# Fitting a nanobody to the helices of Golgi SNAP receptor complex member 1

The surface this nanobody covers is helical, with charged side chains running alongside a hydrophobic patch. It belongs to Golgi SNAP receptor complex member 1 from Pentapetalae, a group of flowering plants. Both the structures here and the verdicts on whether a change helps, hurts or spares binding come from computation, not measurement.

The target sequence: MEVSSSWDALRKQARKLEAQLDEQMNSYRKVVSTKVSTKSDTTETDLESGIDQLLKQLQQLNSQMQAWVSSGGSEMVSHTLTRHQEILQDLTQVLWVLNQ

The starting nanobody: QVQLQESGGGLVQAGGSLRLSCAASGNTISTYAVGWYRQAPGKERELVASINSGGRTNYADSVKGRFTISRDNAKNTVYLQMNSLKPEDTAVYYCAAVRSKLGIIFPEYEDEYNYWGQGTQVTVSS

The predicted pose of the binder on its target:
């Protein structure tokens, strides 16, 4: 059987991805808000593609965290998971808004 | 790459007030979430108050209604206004920070803060 990561390892990995998303989403927001051209920008497309990949990775990681919690997590651990799920929802919403 | 320096601690009578300052240098505090922690002798360090880069705040139950955290980005400083002080508030107070540009991340754990000040002593006499 595959060895599962400890809760602290999963939590720290999620925070690392969230920090990367925070940086890239802020950069994307600046590019989108200052754009004066209707043509596709390679920088904008690269940032959006990178953000999409990080969001998929974060979703996968949140699923692993959910499995860990379901196997016997405490109330504190369950609260922490809920916070990470809310962050994922918020980041997804920011991307949706910026693409409108 | 941000450096934090606390000030404003000291000796005060119960019922008194102090304002702690956490001055940042090396980077703007506006892109950081900031927390105030305290540690009394023989106790674990505990969160007192926090404020994210978007301005949202959180307080420990033991200080709600008495303490106020605020940020002044123009002065690159975060404050902790402490009113109605009790002897139980006696501790070394630390400010801590972590980068967060969007104001979405709101740290819950002490180990999520990357930058720490050296601490300032607050002593409340009865």
């Amino acid at each position: 059987m595959e060895v599962s990561s400890s809760w602290d390892a999963l939590r720290k990995q999620a925070r690392k991805l969230e920090a990367q998303l925070d940086e890239q989403m802020n950069s994307y927001r600046k590019v989108v808000s200052t754009k004066v051209s209707t043509k596709s920008d390679t920088t904008e497309t690269d940032l959006e593609s990178g953000i999409d990949q990080l969001l998929k990775q974060l979703q996968q990681l949140n699923s692993q965290m959910q499995a860990w919690v379901s196997s016997g997590g405490s109330e504190m651990v369950s609260h922490t998971l809920t916070r990470h799920q809310e962050i994922l929802q918020d980041l997804t919403q920011v991307l949706w808004v910026l693409n409108q | 790459q941000v450096q934090l320096q606390e000030s404003g601690g000291g000796l005060v009578q119960a019922g008194g007030s102090l304002r702690l300052s956490c001055a940042a240098s090396g980077n703007t505090i506006s892109t950081y979430a900031v927390g105030w922690y305290r540690q009394a002798p023989g106790k674990e360090r505990e969160l007192v108050a926090s404020i994210n880069s978007g301005g949202r705040t959180n307080y420990a139950d033991s200080v709600k209604g008495r303490f106020t955290i605020s940020r002044d980005n123009a002065k690159n400083t975060v404050y902790l206004q402490m009113n109605s002080l009790k002897p139980e508030d006696t501790a070394v107070y630390y400010c801590a920070a972590v980068r967060s540009k969007l104001g979405i991340i709101f740290p819950e754990y002490e180990d999520e803060y990357n930058y720490w000040g050296q601490g300032t002593q607050v002593t409340v006499s009865s």

Numbering runs sequentially along each chain, without an antibody scheme. Residues 100 to 112 below lie in the binder's CDR3 loop, and lower numbers belong to the target unless noted.

1. Y109A removes a binder tyrosine that rests against the target's Arg11 and Thr80 and hydrogen-bonds to the latter. In this variant, predicted recognition of the target is far poorer. No reliable bound arrangement emerges, probably because alanine offers neither the ring's broad surface nor its hydroxyl.

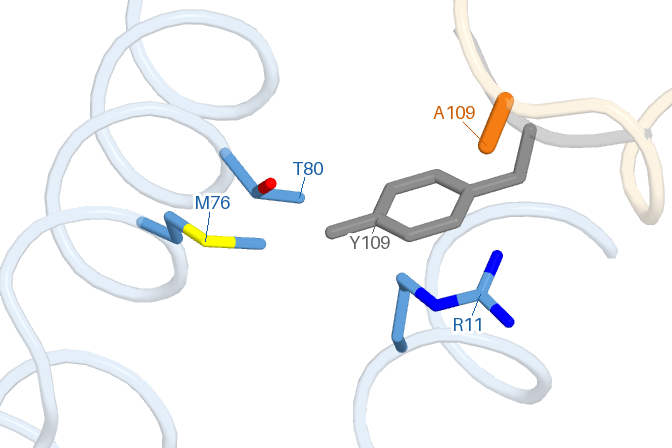
Y109A near Arg11, Met76 and Thr80, with the old side chain gray, the new one orange and target residues blue. Each close-up shows one of several predicted models, with close polar atoms joined by dashes; some don't hold up in repeat predictions, and the text doesn't count them.

2. I104P replaces the isoleucine lying against the target's Ile87, Asp90 and Leu91. Under I104P, computed affinity drops sharply, and the binder's placement becomes uncertain. Proline may cover too little of this largely hydrophobic patch while also constraining the backbone.

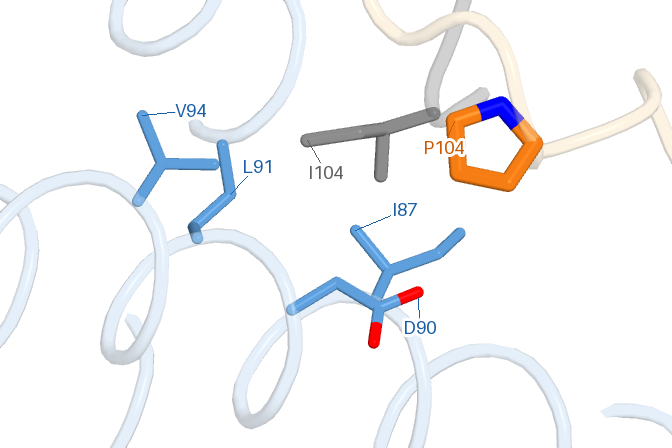
I104P, laid onto the earlier design's pose, near Ile87, Asp90, Leu91 and Val94.

3. G103S adds a side chain where glycine grazes the target's Asp22, and I104V shortens the isoleucine on the hydrophobic patch. The pair is predicted to disfavor complex formation. With no dependable structure, either lost glycine flexibility or reduced hydrophobic contact could be responsible.

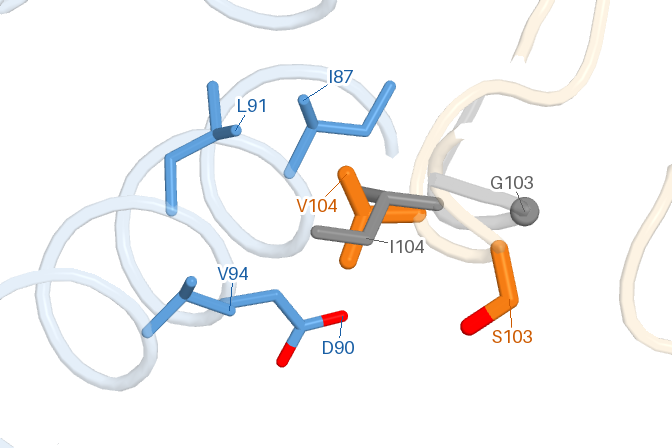
G103S and I104V, with target residues Ile87, Asp90, Leu91 and Val94.

4. S100K lengthens a serine at the fringe of the target's Asp22. L102F enlarges a leucine that contacts Asp22, Met25 and Asn26 and hydrogen-bonds to Asp22 through its backbone. My guess from the modelling is that together they weaken binding greatly. The complex is too uncertain to show which substitution is the trouble.

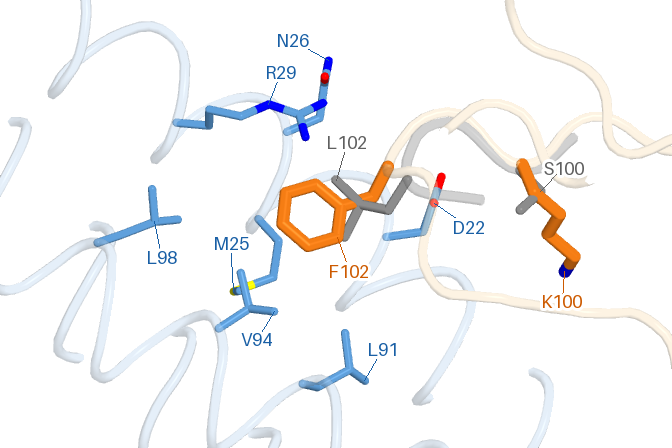
S100K and L102F, with target residues including Asp22, Met25, Asn26 and Arg29.

5. I104N puts a polar amide in place of the isoleucine touching Ile87, Asp90 and Leu91. Honestly, the modelled mutant looks like a big step backward, with no convincing fit to the target. Asparagine is close to isoleucine in size, which suggests that this site needs hydrophobic character as well as bulk.

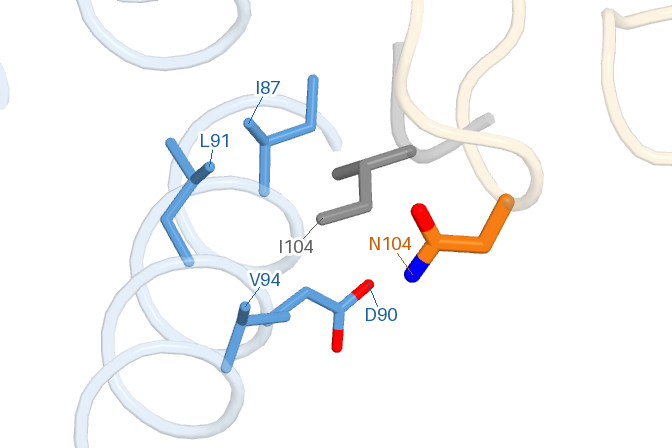
I104N, overlaid on the earlier design's pose, beside Ile87, Asp90, Leu91 and Val94.

6. S100R places arginine at the serine skirting Asp22, while Y109V replaces the tyrosine against Arg11 and Thr80. Predicted binding afterward is much weaker, and the docking is unreliable. Losing the tyrosine could be enough, as with Y109A, though arginine may contribute.

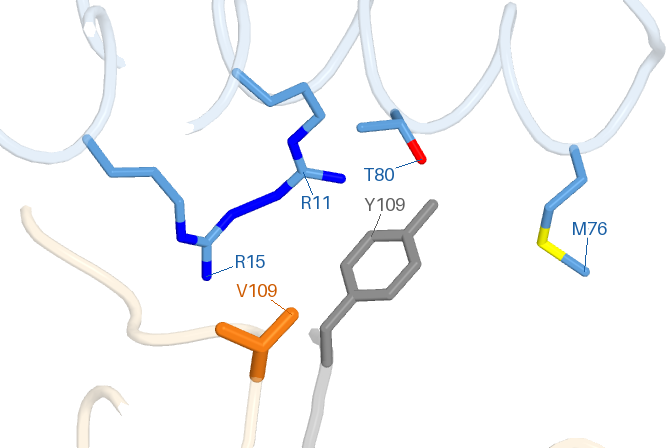
Y109V with target residues Arg11, Arg15, Met76 and Thr80.

7. L102N makes the leucine against Asp22, Met25 and Asn26 polar. In this variant, computed recognition is far poorer, and no clear binding mode remains. Asparagine has the same backbone for bonding to Asp22, so the likelier loss is leucine's nonpolar contact, particularly with Met25.

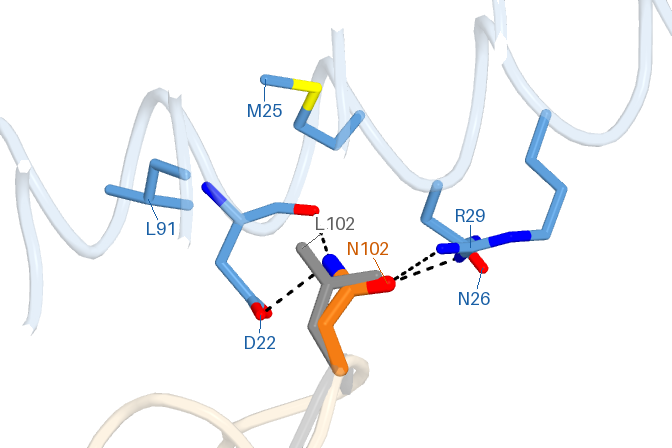
L102N near Asp22, Met25, Asn26, Arg29 and Leu91.

8. I104M sets a flexible, unbranched chain at the Ile87 and Leu91 patch, and Y109V again replaces the tyrosine beside Arg11 and Thr80. Under these substitutions, predicted affinity goes down. The binder finds no trustworthy position, and with the tyrosine also gone, methionine cannot be judged separately.

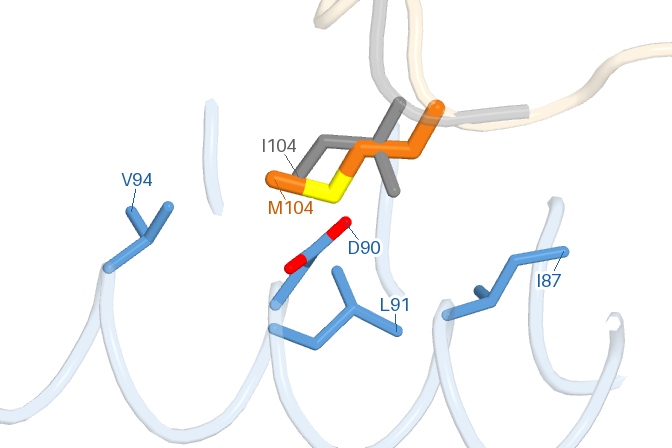
I104M beside Ile87, Asp90, Leu91 and Val94.

9. F106E swaps a phenylalanine that only brushes the target's Arg15 for glutamate. The model says this likely favors complex formation. Glu106 forms a backbone hydrogen bond to Arg15 and a salt bridge with Arg83, while the binder's Glu108 gives up its own bridge to Arg83. An acid plausibly suits these arginines better than an underused ring. This becomes the best design so far.

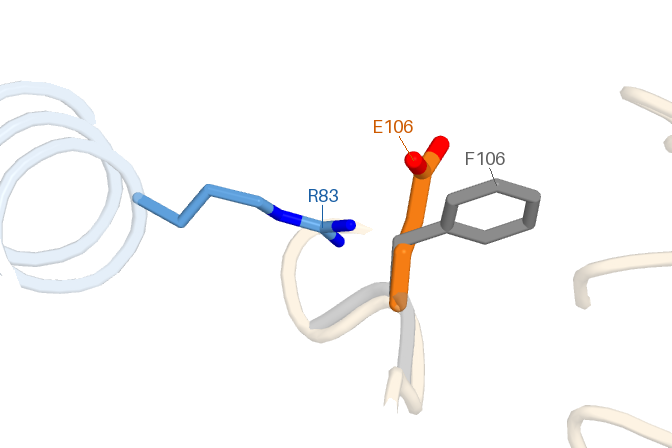
F106E with the target's Arg83.

10. G103P stiffens the glycine near Asp22, and E108S trims a glutamate now only loosely touching Arg15, His79, Thr80 and Arg83. Going by the prediction, my guess is that they weaken binding. Ser108 hydrogen-bonds to Arg15 and Tyr109 gains contact with Thr80, but Pro103 makes no lasting contact. The binder's Lys101 pulls away from Glu23, and Leu102 from Asn26. Proline may distort that stretch, though the lost charge could also matter.

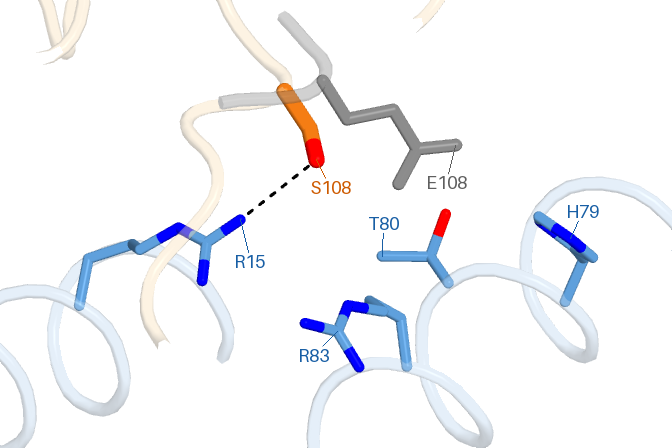
E108S near Arg15, His79, Thr80 and Arg83.

11. P107S replaces a proline glancing off Arg15, and D111Q neutralizes an aspartate salt-bridged to the target's Arg11. Honestly, this mutant looks like a major setback in the model. Neither new residue keeps a consistent hold on the target, although Tyr109 gains contact with Thr80. Less negative charge, a floppier loop or both could explain it.

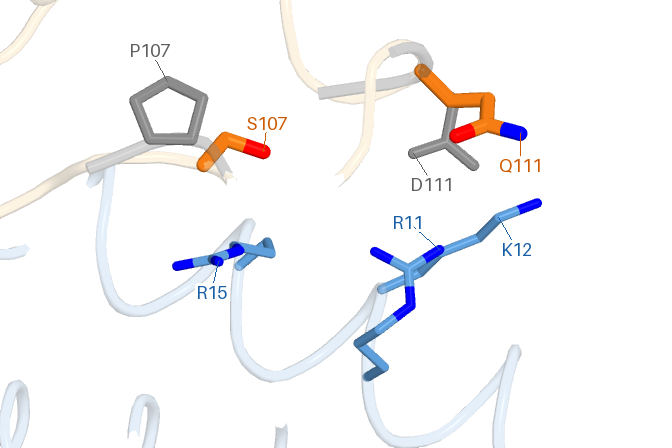
P107S and D111Q near Arg11, Lys12 and Arg15.

12. K101Y replaces a lysine that salt-bridges to the target's Glu23, touches Asn26 and bonds to Asp22 through its backbone. E108D shortens the loosely engaged glutamate near Arg15 and Arg83. Computed binding after the pair is stronger. Tyr101 keeps the backbone bond and lies across Asp22, Glu23 and Asn26, while Asp108 bridges to both arginines. Leu102 loses Asn26. The broad ring or the better-placed acid could supply the gain, and both carry forward in the best design so far.

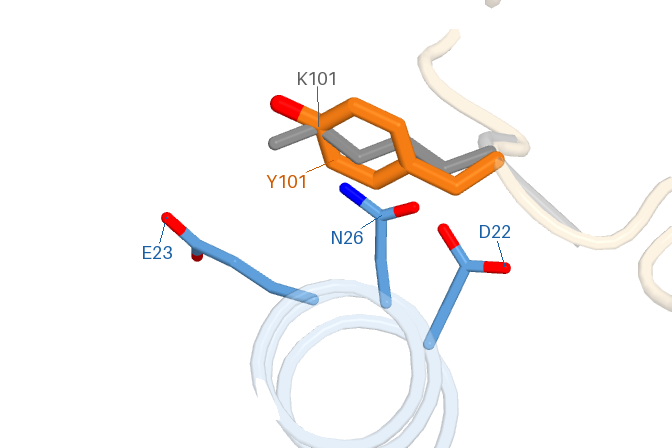
K101Y with Asp22, Glu23 and Asn26.

13. Y101D exchanges that ring over Asp22, Glu23 and Asn26 for a short acid, and L102F enlarges the leucine on Asp22 and Met25. In this variant, predicted recognition is poorer. Phe102 extends its reach to Asn26, Arg29, Leu91 and Val94, so there seems to be room for it. However, Asp101 sits close to the like-charged Asp22, and the binder loses the Asp108 bridge to Arg15 and the Tyr109 bond to Thr80. Repulsion may outweigh the added contact, though neither substitution is isolated.

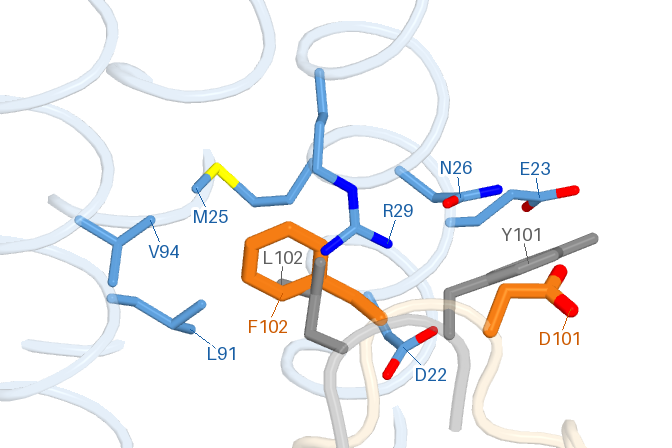
Y101D and L102F with target residues including Asp22, Glu23, Met25, Asn26 and Leu91.

14. E112D shortens a glutamate salt-bridged to the target's Arg11 and Arg15. Under E112D, modelled affinity holds steady. Aspartate keeps both bridges, perhaps because the long arginines can adjust to meet it. The best design so far retains Glu112.

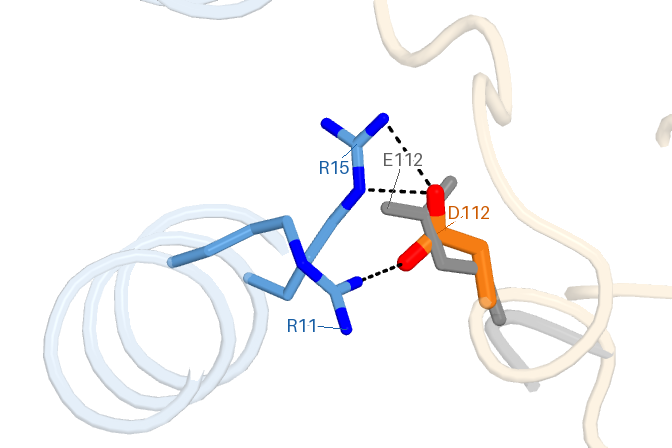
E112D with Arg11 and Arg15.

15. S100N gives an amide to the serine at the edge of Asp22. By the calculation, it likely favors complex formation. Asn100 itself still hardly meets Asp22, but the interface shifts. Ile105 gains the target's Ala19, and the binder's Arg56, in CDR2, settles against Arg83 despite their like charges. Asp108 and Asp111 trade their bridges to Arg83 and Arg11 for bridges to Arg11 and Lys12, respectively, and Tyr109 now bonds to Asp8 and Arg11 instead of Thr80. These contacts do not clearly explain the gain. S100N joins the best design so far.

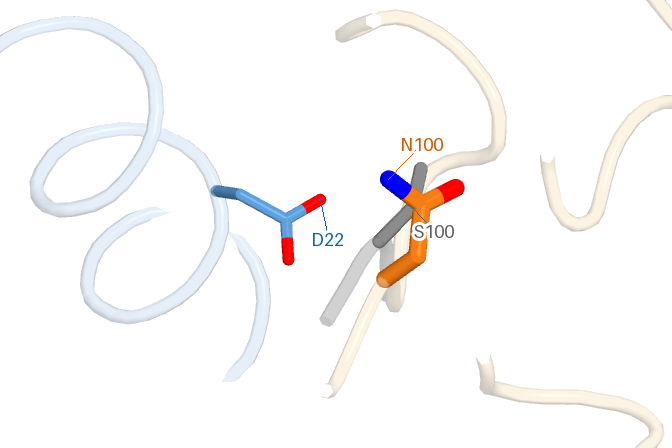
S100N near the target's Asp22.

16. Y101E puts glutamate in place of the tyrosine spanning Asp22, Glu23 and Asn26. My guess, based on the model, is that binding is essentially unchanged. Glu101 loses Glu23 but retains the other contacts and the backbone bond. The ring thus seems dispensable, and glutamate may hold its charge farther from Asp22 than aspartate did. Tyr101 stays.

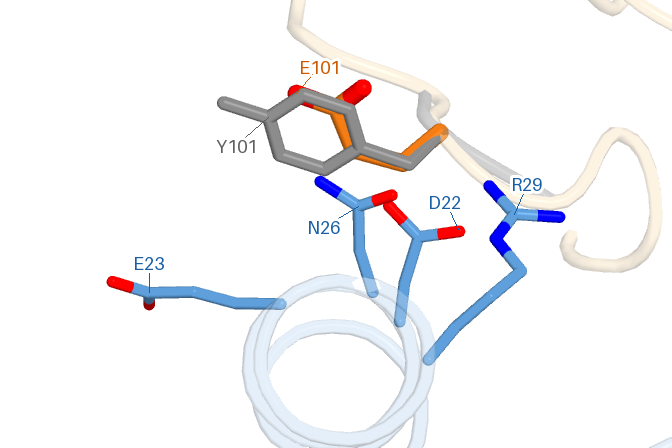
Y101E near Asp22, Glu23, Asn26 and Arg29.

17. I104L moves the branch point of the side chain on Ile87, Asp90 and Leu91. E106F restores phenylalanine where glutamate bonds to Arg15, bridges to Arg83 and touches Ile87. Honestly, the computed result looks like a step backward. Leu104 keeps only Asp90, and Phe106 just skims the arginines. Both hydrophobic fit and charge pairing suffer, and either may account for the decline.

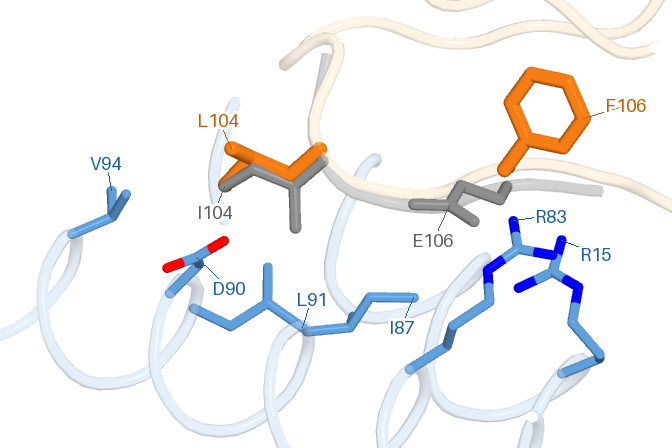
I104L and E106F with target residues including Arg15, Arg83, Ile87 and Leu91.

18. E106G removes the side chain bridging to Arg83, and E112K reverses the charge of a glutamate lying against Arg15. Predicted binding afterward is about the same. Lys112 has no stable contact and Tyr109 lets go of Asp8 and Arg11. Meanwhile, the backbones of Gly106 and Ile104 hydrogen-bond to Arg83, and the binder's Glu110 bridges to Arg11. This rearrangement may offset the losses, so neither original acid appears indispensable. The pair is not kept.

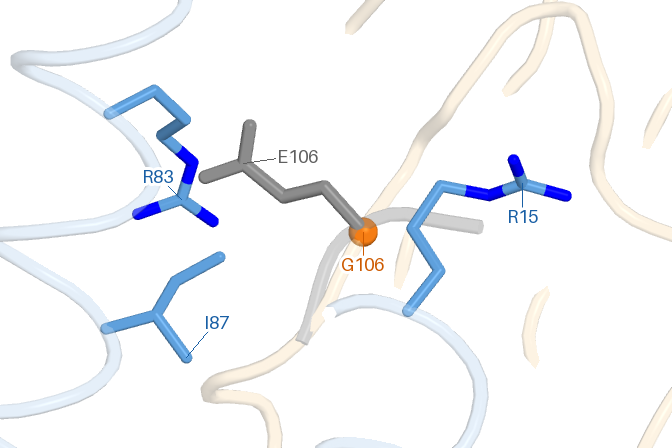
E106G near Arg15, Arg83 and Ile87.

19. I105F enlarges the isoleucine against the target's Glu18, Ala19 and Asp22. In this variant, modelled recognition is intact but no better. Phe105 also reaches Arg15 and Ile87, Ile104 gains a backbone bond to Arg83, and Glu106 bridges to Arg15. Why the extra contacts bring no benefit is unclear, and Ile105 stays.

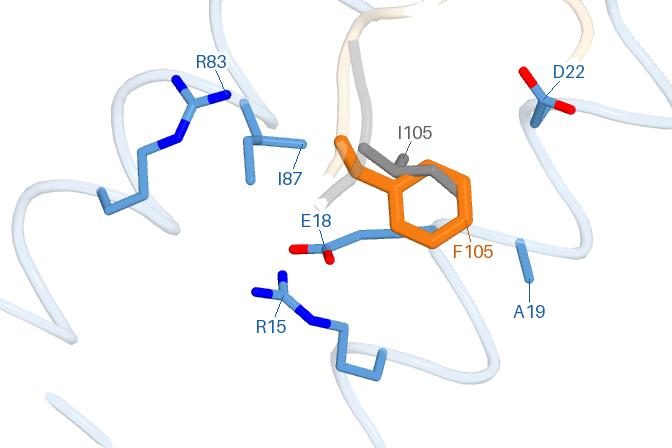
I105F near Arg15, Glu18, Ala19, Asp22, Arg83 and Ile87.

The best design overall is variant 15, carrying S100N, K101Y, F106E and E108D. It is predicted to bind far better than the start, with a confidently modelled interface.

Its sequence: QVQLQESGGGLVQAGGSLRLSCAASGNTISTYAVGWYRQAPGKERELVASINSGGRTNYADSVKGRFTISRDNAKNTVYLQMNSLKPEDTAVYYCAAVRNYLGIIEPDYEDEYNYWGQGTQVTVSS

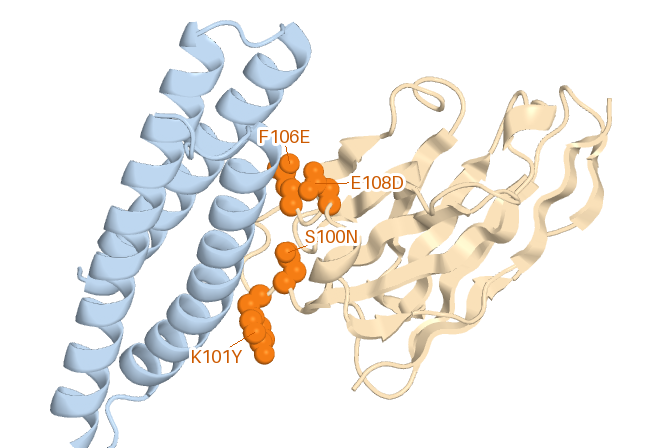
The whole final complex, with the target pale blue, the binder pale orange and side chains that differ from the start as orange spheres.

For this target, the predictions favor hydrophobic anchors in CDR3: Leu102 against the target's Met25, and Ile104 against Ile87 and Leu91. Asparagine at either position, or proline at 104, is very costly in the models. The backbones of binder residues 101 and 102 hold the target's Asp22, while the side chain at 101 can be tyrosine or glutamate and that at 105 isoleucine or phenylalanine. Tyr109 is worth keeping along the target's Asp8, Arg11, Lys12 and Arg15, since every variant replacing it fares worse.

The predictions also favor acids facing the target's Arg11, Lys12, Arg15 and Arg83, supplied by binder positions 106, 108 and 111, although their partners shift and individual bridges can be replaced. Position 112 is more forgiving. Asparagine is preferred to serine at 100, and phenylalanine is best avoided at 106. On the weaker evidence of paired substitutions, also avoid long basic residues at 100, aspartate at 101, and replacing Gly103 or Pro107.